# Substitutions in a nanobody against zebrafish NUDT18

The target was the 8-oxo-dGDP phosphatase NUDT18 from Danio rerio: MDSQSSILEENLEKILRGEGLEFDSVAEQVDPVTLRKNVCYIVGAVIFNSKEEVLMVQEAKRECYGRWYLPAGRMEECESILEALQREVREEAGIDCQPITLLLVQEQGPRWVRFIFLAEETGGSLKTTAEADDESLQAHWWDRKSPLPLRAHDILSLIDAGLKYRRNPWFPVTQPVDFPCHVVCQRLFLTFISSRADADDRLWLLMSNNNTSHHPRLPIVVSFRTYISKAVSKLIEDCMPSSYISVHIRGILGVQHNGRIPGKTDGICFNTLVLLENTEEGAEIGSPPSLETDCYRWQEVTNQGLKAKIIERIKDGSVLPFQSL

The starting nanobody was: QVQLQESGGGLVQAGGSLRLSCTTSGFFFKFQSMSWFRQAPGEEREFVGAISGSGRRTDYADSVEGRFTISRDNAKNTFYLQMNSLKTEDTAVYYCAHDIYQYSYGLTEEYFDYWGQGTQVTVSS

Backbone model:
Amino acid sequence: MDSQSSILEENLEKILRGEGLEFDSVAEQVDPVTLRKNVCYIVGAVIFNSKEEVLMVQEAKRECYGRWYLPAGRMEECESILEALQREVREEAGIDCQPITLLLVQEQGPRWVRFIFLAEETGGSLKTTAEADDESLQAHWWDRKSPLPLRAHDILSLIDAGLKYRRNPWFPVTQPVDFPCHVVCQRLFLTFISSRADADDRLWLLMSNNNTSHHPRLPIVVSFRTYISKAVSKLIEDCMPSSYISVHIRGILGVQHNGRIPGKTDGICFNTLVLLENTEEGAEIGSPPSLETDCYRWQEVTNQGLKAKIIERIKDGSVLPFQSL
Amino acid sequence: QVQLQESGGGLVQAGGSLRLSCTTSGFFFKFQSMSWFRQAPGEEREFVGAISGSGRRTDYADSVEGRFTISRDNAKNTFYLQMNSLKTEDTAVYYCAHDIYQYSYGLTEEYFDYWGQGTQVTVSS
């Protein structure tokens, strides 16, 4: 086994476990994003007590005064995503928390991303009306049944997802990891599967050709002026321009962010699992789509254990969900 | 071309059982989650349940949890809805649906690209 194949397989295993990799340079220089100038990150928490009541905060902002919502707020400079979550829960609810997992990543255009976490209470005490301030009026455990004037109903599905995950997790614990990134981008775990009746499934990954690198690397797609979800489709259209290619974005394997240097490390790298399907009748079933560029190549995954792990994740949908609003 | 065809609908007494089938063609069935929706007269389509490509993971609406079971037979490109302990409020047209992008984030009809024609289920008192 050559050293490049061993390094690739080790890196793929890290990504599947949600551990991340050092961010590689992109092929072209792209200006860094800057928090609160051209990107806005929101954190939100789903926290249950032993009765499965959910932690809620009463809004102090004029436009939603007195209405209830999950603990949530904007990320600030020089903090990690997890630090932002813990700060927002403490400020709004008086509660200390430990994040358990991301439940959902949401985007609304290229400048707005929301991270919803399942978390557990580790200390503090509920904010009372005597402690009301401009962050919130109070906090309370909600039984999810009693009437409560909500700021918005979008949180109901988030609360339900948190409850279901707590009872029976369906994807591995996925938390942001401490790696610097200067842009909003995706590292693509982009797969093609050959499924023949008389043979085992075969699996290929799309790899970058990089004439300055000595090891194969996963492709990176920058999401500068388009939805994160759309950037994958554009790459596919550019290198496989066929009307018979269907793109199945399965979800997120991991999230990388650091935030330590404003304007330099404010970016986020999503490690994204993608499945391609060739729907052309008469197409050769055993081969991945032809590439119309030398920027990429197909690499077959021949390690049986690794192949089985990847295929199982795809079949079970055992990935962190991603939603465009 | 992607095709979805429901069958097995009909008239049944409250407390009874019924099994719906959805036969599919034109896509990687075994790698795709599949969903059931229903629509009562004058109402929006509502999610009933979903099953992962492997069949190992299922998800159900609260209104049907414990009474309905989704299963699949990947060799036949077919998945099923077993409906037990039927109630009059289960009366609806039942649709099978396929979500091309991600099954885990789209519980509303706008995230599903392909639909069957529907099969009527009527539960009488």

The site combined hydrophobic and charged surfaces. Binder CDR1 lay against target Ile193, Ile314, His248 and Arg250, while CDR2 met the helix carrying target Glu312, Lys315 and Asp316 and reached over to Trp170. Numbering is sequential along each chain and follows no antibody scheme. All structures and binding changes were computed, not measured in the lab.

## Valine in place of Arg57

Binder Arg57 in CDR2 rested against target Trp170. Valine here was predicted to destabilize the complex relative to the start. It only grazed target Asn168 and Asp316, and the nanobody shifted, with its Asp59 switching salt bridges from target Lys164 to Arg167. Valine was probably too short to replace arginine's contact with the indole ring.

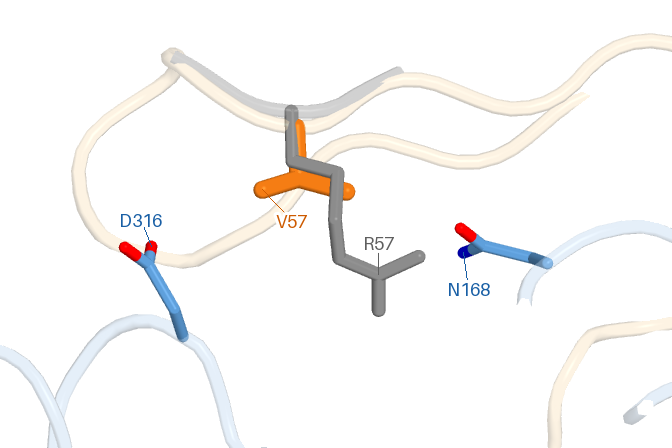
Valine (orange) in place of Arg57 (gray) near target Asn168 and Asp316 (blue), with the old binder overlaid on the new pose. Only one of the repeated predictions is pictured each time, with dashes for its possible hydrogen bonds; only those that persist from model to model count as bonds in the text.

## Glycine in place of Gln102

In CDR3, binder Gln102 lay against target Arg250. The predicted effect of glycine was positive, and it was carried forward. Glycine made little contact itself, but binder Tyr103 gained packing against target Lys164, and binder Phe28 against target Leu275. Less bulk or greater backbone freedom may have helped the loop settle.

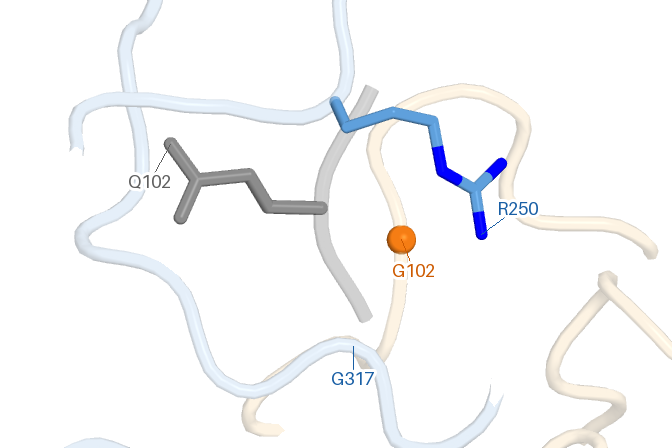
Glycine in place of Gln102 near target Arg250 and Gly317, with the old binder overlaid on the new pose.

## Tyrosine in place of Phe28

Binder Phe28 in CDR1 contacted target Leu275 and Glu277. The tyrosine variant was expected to be a weaker binder than the best design so far. Tyrosine hydrogen-bonded to the backbone of target Ile193, but the pose moved, and binder Tyr103 and Tyr105 left target Lys164 and Pro321, respectively. Accommodating the hydroxyl may have cost packing in CDR3.

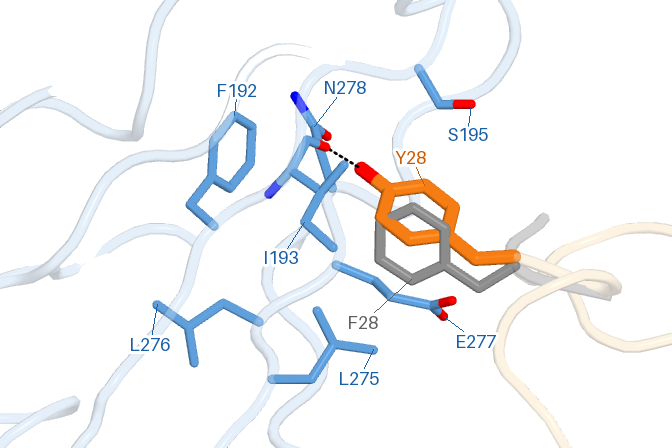
Tyrosine in place of Phe28, with target Ile193, Leu275 and Glu277.

## Arginine in place of His98

Binder His98, at the base of CDR3, had no consistent target contact. Arginine was predicted to be beneficial and was kept. It only brushed target His248, while binder Phe28 traded packing against target Leu275 for a backbone hydrogen bond to Glu277. These contacts did not clearly explain the gain.

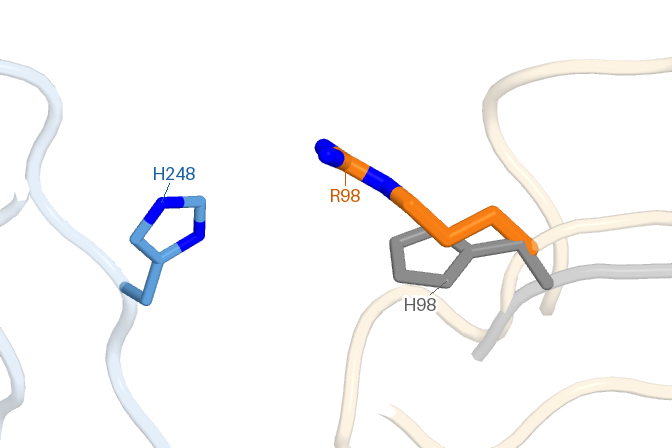
Arginine in place of His98, beside target His248.

## Tryptophan in place of both Gly53 and Tyr101

Binder Gly53 shared a backbone-to-backbone hydrogen bond with target Lys315, and binder Tyr101 sat loosely near target Arg250, Phe322 and Gln323. With both tryptophans, predicted binding was far weaker, and the pair was dropped. No reliable pose emerged. Crowding at the close backbone contact of position 53 was a plausible cause, although this variant did not separate the substitutions.

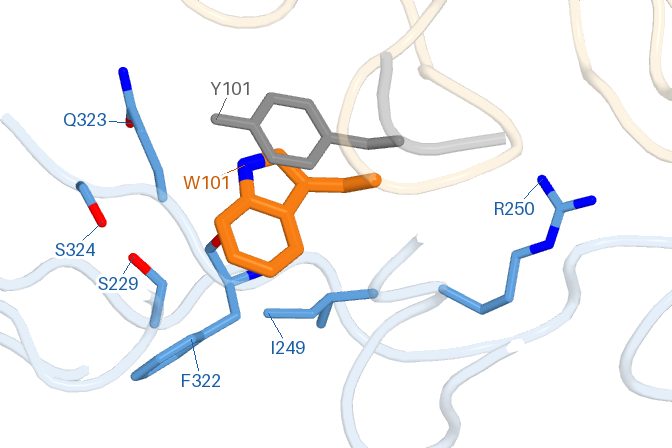
Tryptophan in place of Tyr101, with target Arg250, Phe322 and Gln323.

## Threonine in place of Lys30, glutamate in place of Ser52

Binder Lys30 hydrogen-bonded to target Ser195 and formed a salt bridge with Asp201, but also lay near the like charge of target Lys315. Binder Ser52 hydrogen-bonded to target Asp316. The pair was predicted to be strongly deleterious.

Thr30 lost lysine's polar contacts and leaned on target Lys315, while Glu52 met target Asp316 without a hydrogen bond. Bringing two carboxylates together may have been costly, though either substitution could have contributed.

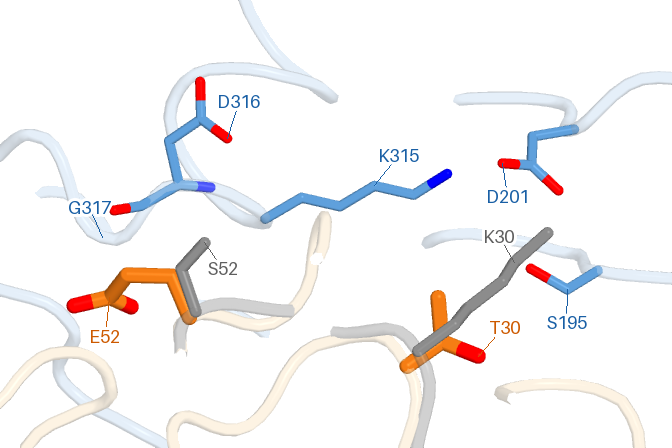
Threonine in place of Lys30 and glutamate in place of Ser52, with target Ser195, Asp201, Lys315 and Asp316.

## Alanine in place of Lys30, threonine in place of Tyr111

Binder Lys30 still engaged target Ser195 and Asp201, and binder Tyr111 packed against and hydrogen-bonded to target Gln323. Replacing both was predicted to be neutral, and neither substitution was kept. Ala30 scarcely reached target Lys315, and Thr111 had no lasting contact. Relief of the repulsion between lysines, or new packing of binder Phe31 against target Ile311, may have offset the losses.

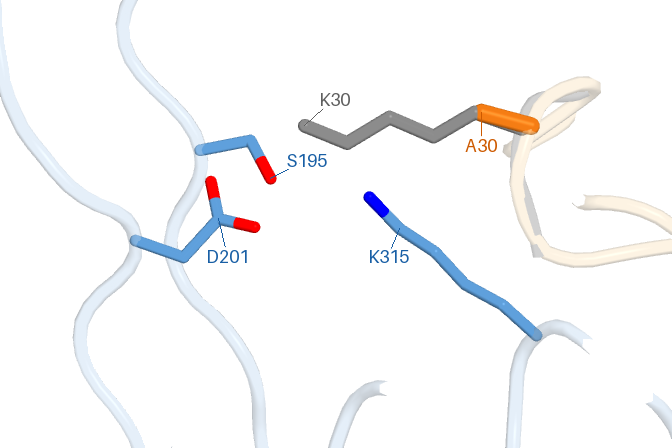
Alanine in place of Lys30, with target Ser195, Asp201 and Lys315.

## Asparagine in place of Gly53

Binder Gly53, the backbone partner of target Lys315, was this time replaced alone. Asparagine was predicted to destabilize the complex severely. The pose was too uncertain to assign contacts. Both variants at this position were consistent with a turn that had no room for a side chain or needed glycine's unusual backbone angles.

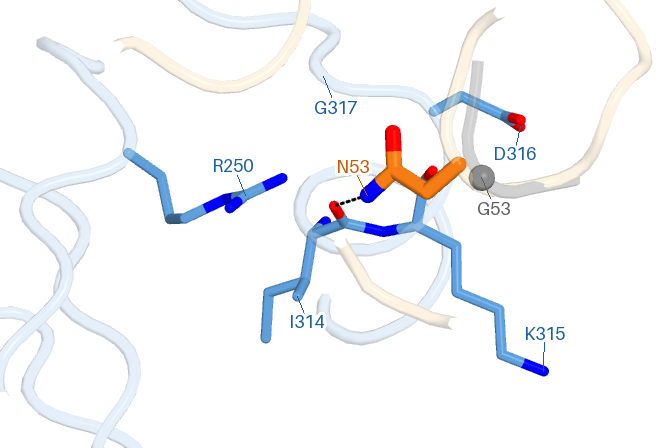
Asparagine in place of Gly53, with target Ile314, Lys315 and Asp316.

## Serine in place of Lys30, tyrosine in place of Phe31

Next to binder Lys30 and its salt bridge to target Asp201, binder Phe31 nestled against target Ile193, Ile314 and Lys315. This variant was expected to be a stronger binder and became the best design so far.

Tyr31 retained that packing, added target Ile311 and hydrogen-bonded to Asp201, while Ser30 made little contact. Together they may have satisfied the aspartate without holding a positive charge beside target Lys315.

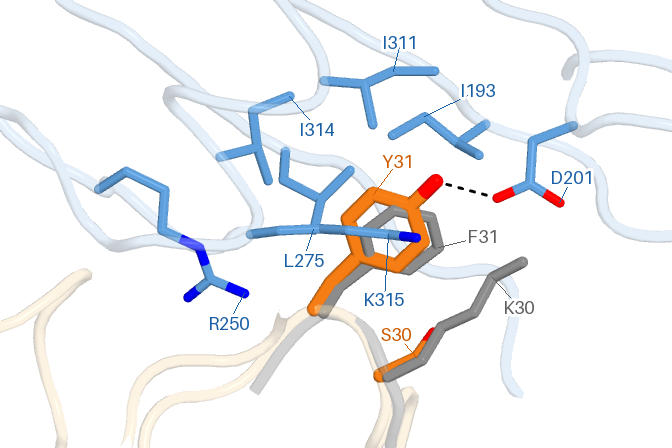
Serine in place of Lys30 and tyrosine in place of Phe31, with target Ile193, Asp201, Ile311 and Lys315.

## Glutamine in place of Arg57, leucine in place of Tyr111

Binder Arg57 now hydrogen-bonded to the backbone of target Pro169 and lay against Trp170 and Asp316. Binder Tyr111 only skimmed the surface around target Leu104 and Gln323. The predicted effect of the pair was negative.

Gln57 bonded to the backbone of target Asp316, and Leu111 found no steady partner. As with valine, position 57 lost target Trp170, again suggesting that arginine's reach mattered, although leucine's share was unknown.

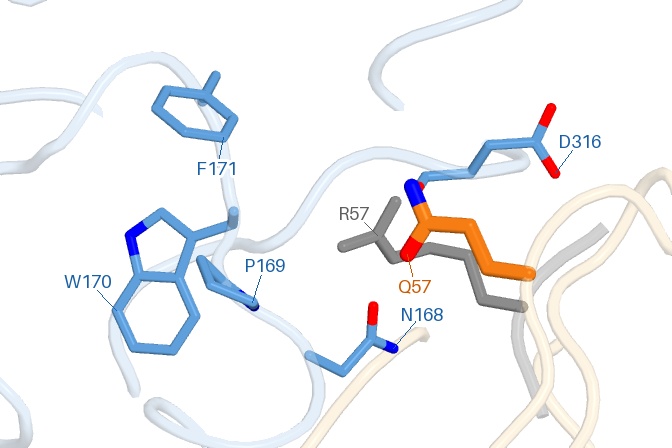
Glutamine in place of Arg57, with target Pro169, Trp170 and Asp316.

## Glutamate in place of Gln32, lysine in place of Ser52

Binder Gln32 hydrogen-bonded to target Arg250, and binder Ser52 to target Asp316. With both replaced, predicted binding was much weaker.

Glu32 formed a salt bridge with target Arg250 but approached the like charge of Glu277. Lys52 bonded to the target backbone at Asp316 and Gly317, while binder Arg57 lost target Pro169 and Trp170. Repulsion at 32 and bulk at 52 may both have hurt; long side chains of either charge at 52 had now accompanied large predicted losses.

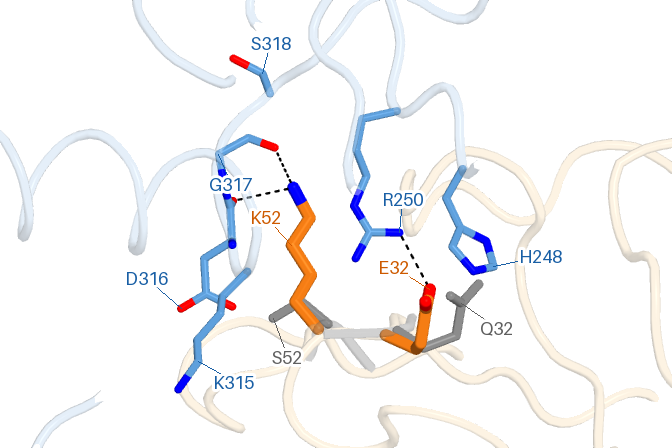
Glutamate in place of Gln32 and lysine in place of Ser52, with target Arg250, Asp316 and Gly317.

## Glutamate in place of both Ser30 and Gln32

Binder Ser30 lightly touched target Lys315, and binder Gln32 held its hydrogen bond to target Arg250. The two glutamates were predicted to be deleterious. Each formed a salt bridge with its basic neighbor, but Glu30 also sat near target Asp201 and Glu32 near target Glu277. On this mixed-charge surface, repulsion and the cost of shedding water probably outweighed the attraction.

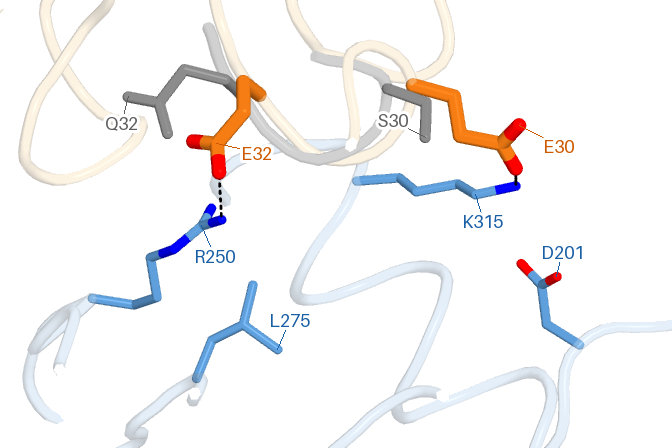
Glutamate in place of Ser30 and Gln32, with target Asp201, Arg250 and Lys315.

## Tyrosine in place of Gln32, tryptophan in place of Tyr101

In the best design so far, binder Gln32 bonded to target Arg250, and binder Tyr101 lay on target Phe322 and Gln323. The two substitutions were predicted to stabilize the complex and were carried forward.

Tyr32 packed against target His248 and Leu275 and hydrogen-bonded to the histidine. Trp101 extended its packing to target Pro321 and bonded to the backbone of Phe322, while binder Arg98 gained a salt bridge with target Glu277. The larger rings probably covered these strands better, though neither could be credited alone. The result also pointed to Trp53 as the likelier problem in the double-tryptophan variant.

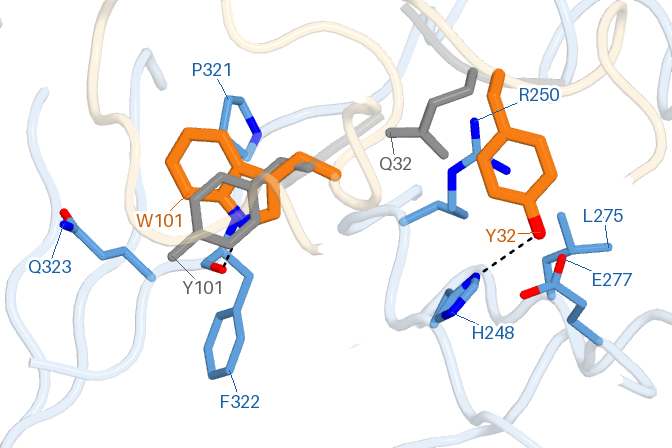
Tyrosine in place of Gln32 and tryptophan in place of Tyr101, with target His248, Leu275, Pro321 and Phe322.

## Lysine in place of Phe27, glutamine in place of Tyr103

Binder Phe27 grazed target Glu277, while binder Tyr103 rested on target Trp170 and Gly317. This variant was expected to be a weaker binder. Lys27 formed a salt bridge with target Glu284, but Gln103 kept only the Trp170 contact, and binder Tyr32 lost its hydrogen bond to target His248. The new ion pair may not have repaid the lost aromatic packing.

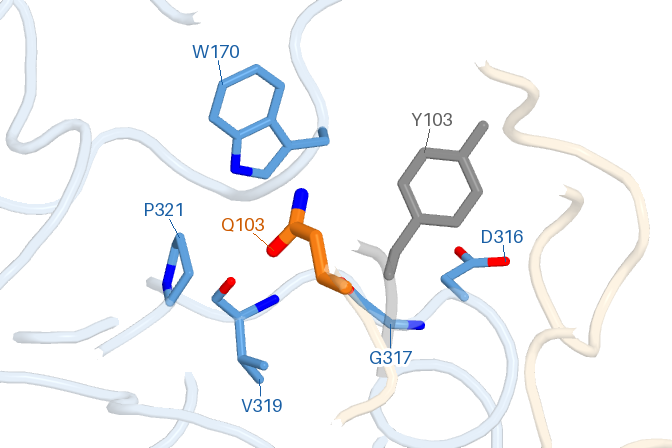
Glutamine in place of Tyr103, with target Trp170 and Gly317.

## The final design

The best design overall carried Ser30, Tyr31, Tyr32, Arg98, Trp101 and Gly102. Its interface was confidently modelled, and its predicted binding was far stronger than that of the start.

Its sequence was: QVQLQESGGGLVQAGGSLRLSCTTSGFFFSYYSMSWFRQAPGEEREFVGAISGSGRRTDYADSVEGRFTISRDNAKNTFYLQMNSLKTEDTAVYYCARDIWGYSYGLTEEYFDYWGQGTQVTVSS

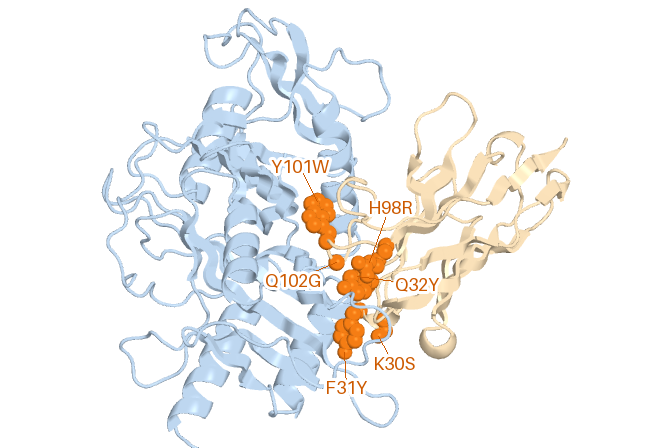
The final complex, with the target pale blue, the binder pale orange and side chains that differ from the start as orange spheres.

## What the predictions favored

The predictions favored aromatic side chains that could both pack and hydrogen-bond: binder Tyr31 among the target isoleucines beside Asp201, binder Tyr32 on target His248 and Leu275, and binder Trp101 along target Pro321 to Gln323. Binder Tyr103 and Tyr105 added packing around target Trp170.

They also favored compact residues at binder positions 30, 52, 53 and 102, especially Gly53 against the backbone of target Lys315. Arginine suited position 57, reaching target Trp170, and position 98, pairing with target Glu277. Binder Arg56 bridged target Glu312 and Asp316 but was never varied.

The features to avoid, according to these predictions, were a larger residue at 53, a hydroxyl on Phe28 and a shorter side chain at 57. Paired substitutions also argued against long charged residues at 52 and glutamate at 30 or 32, where a new salt bridge came with a like charge close by.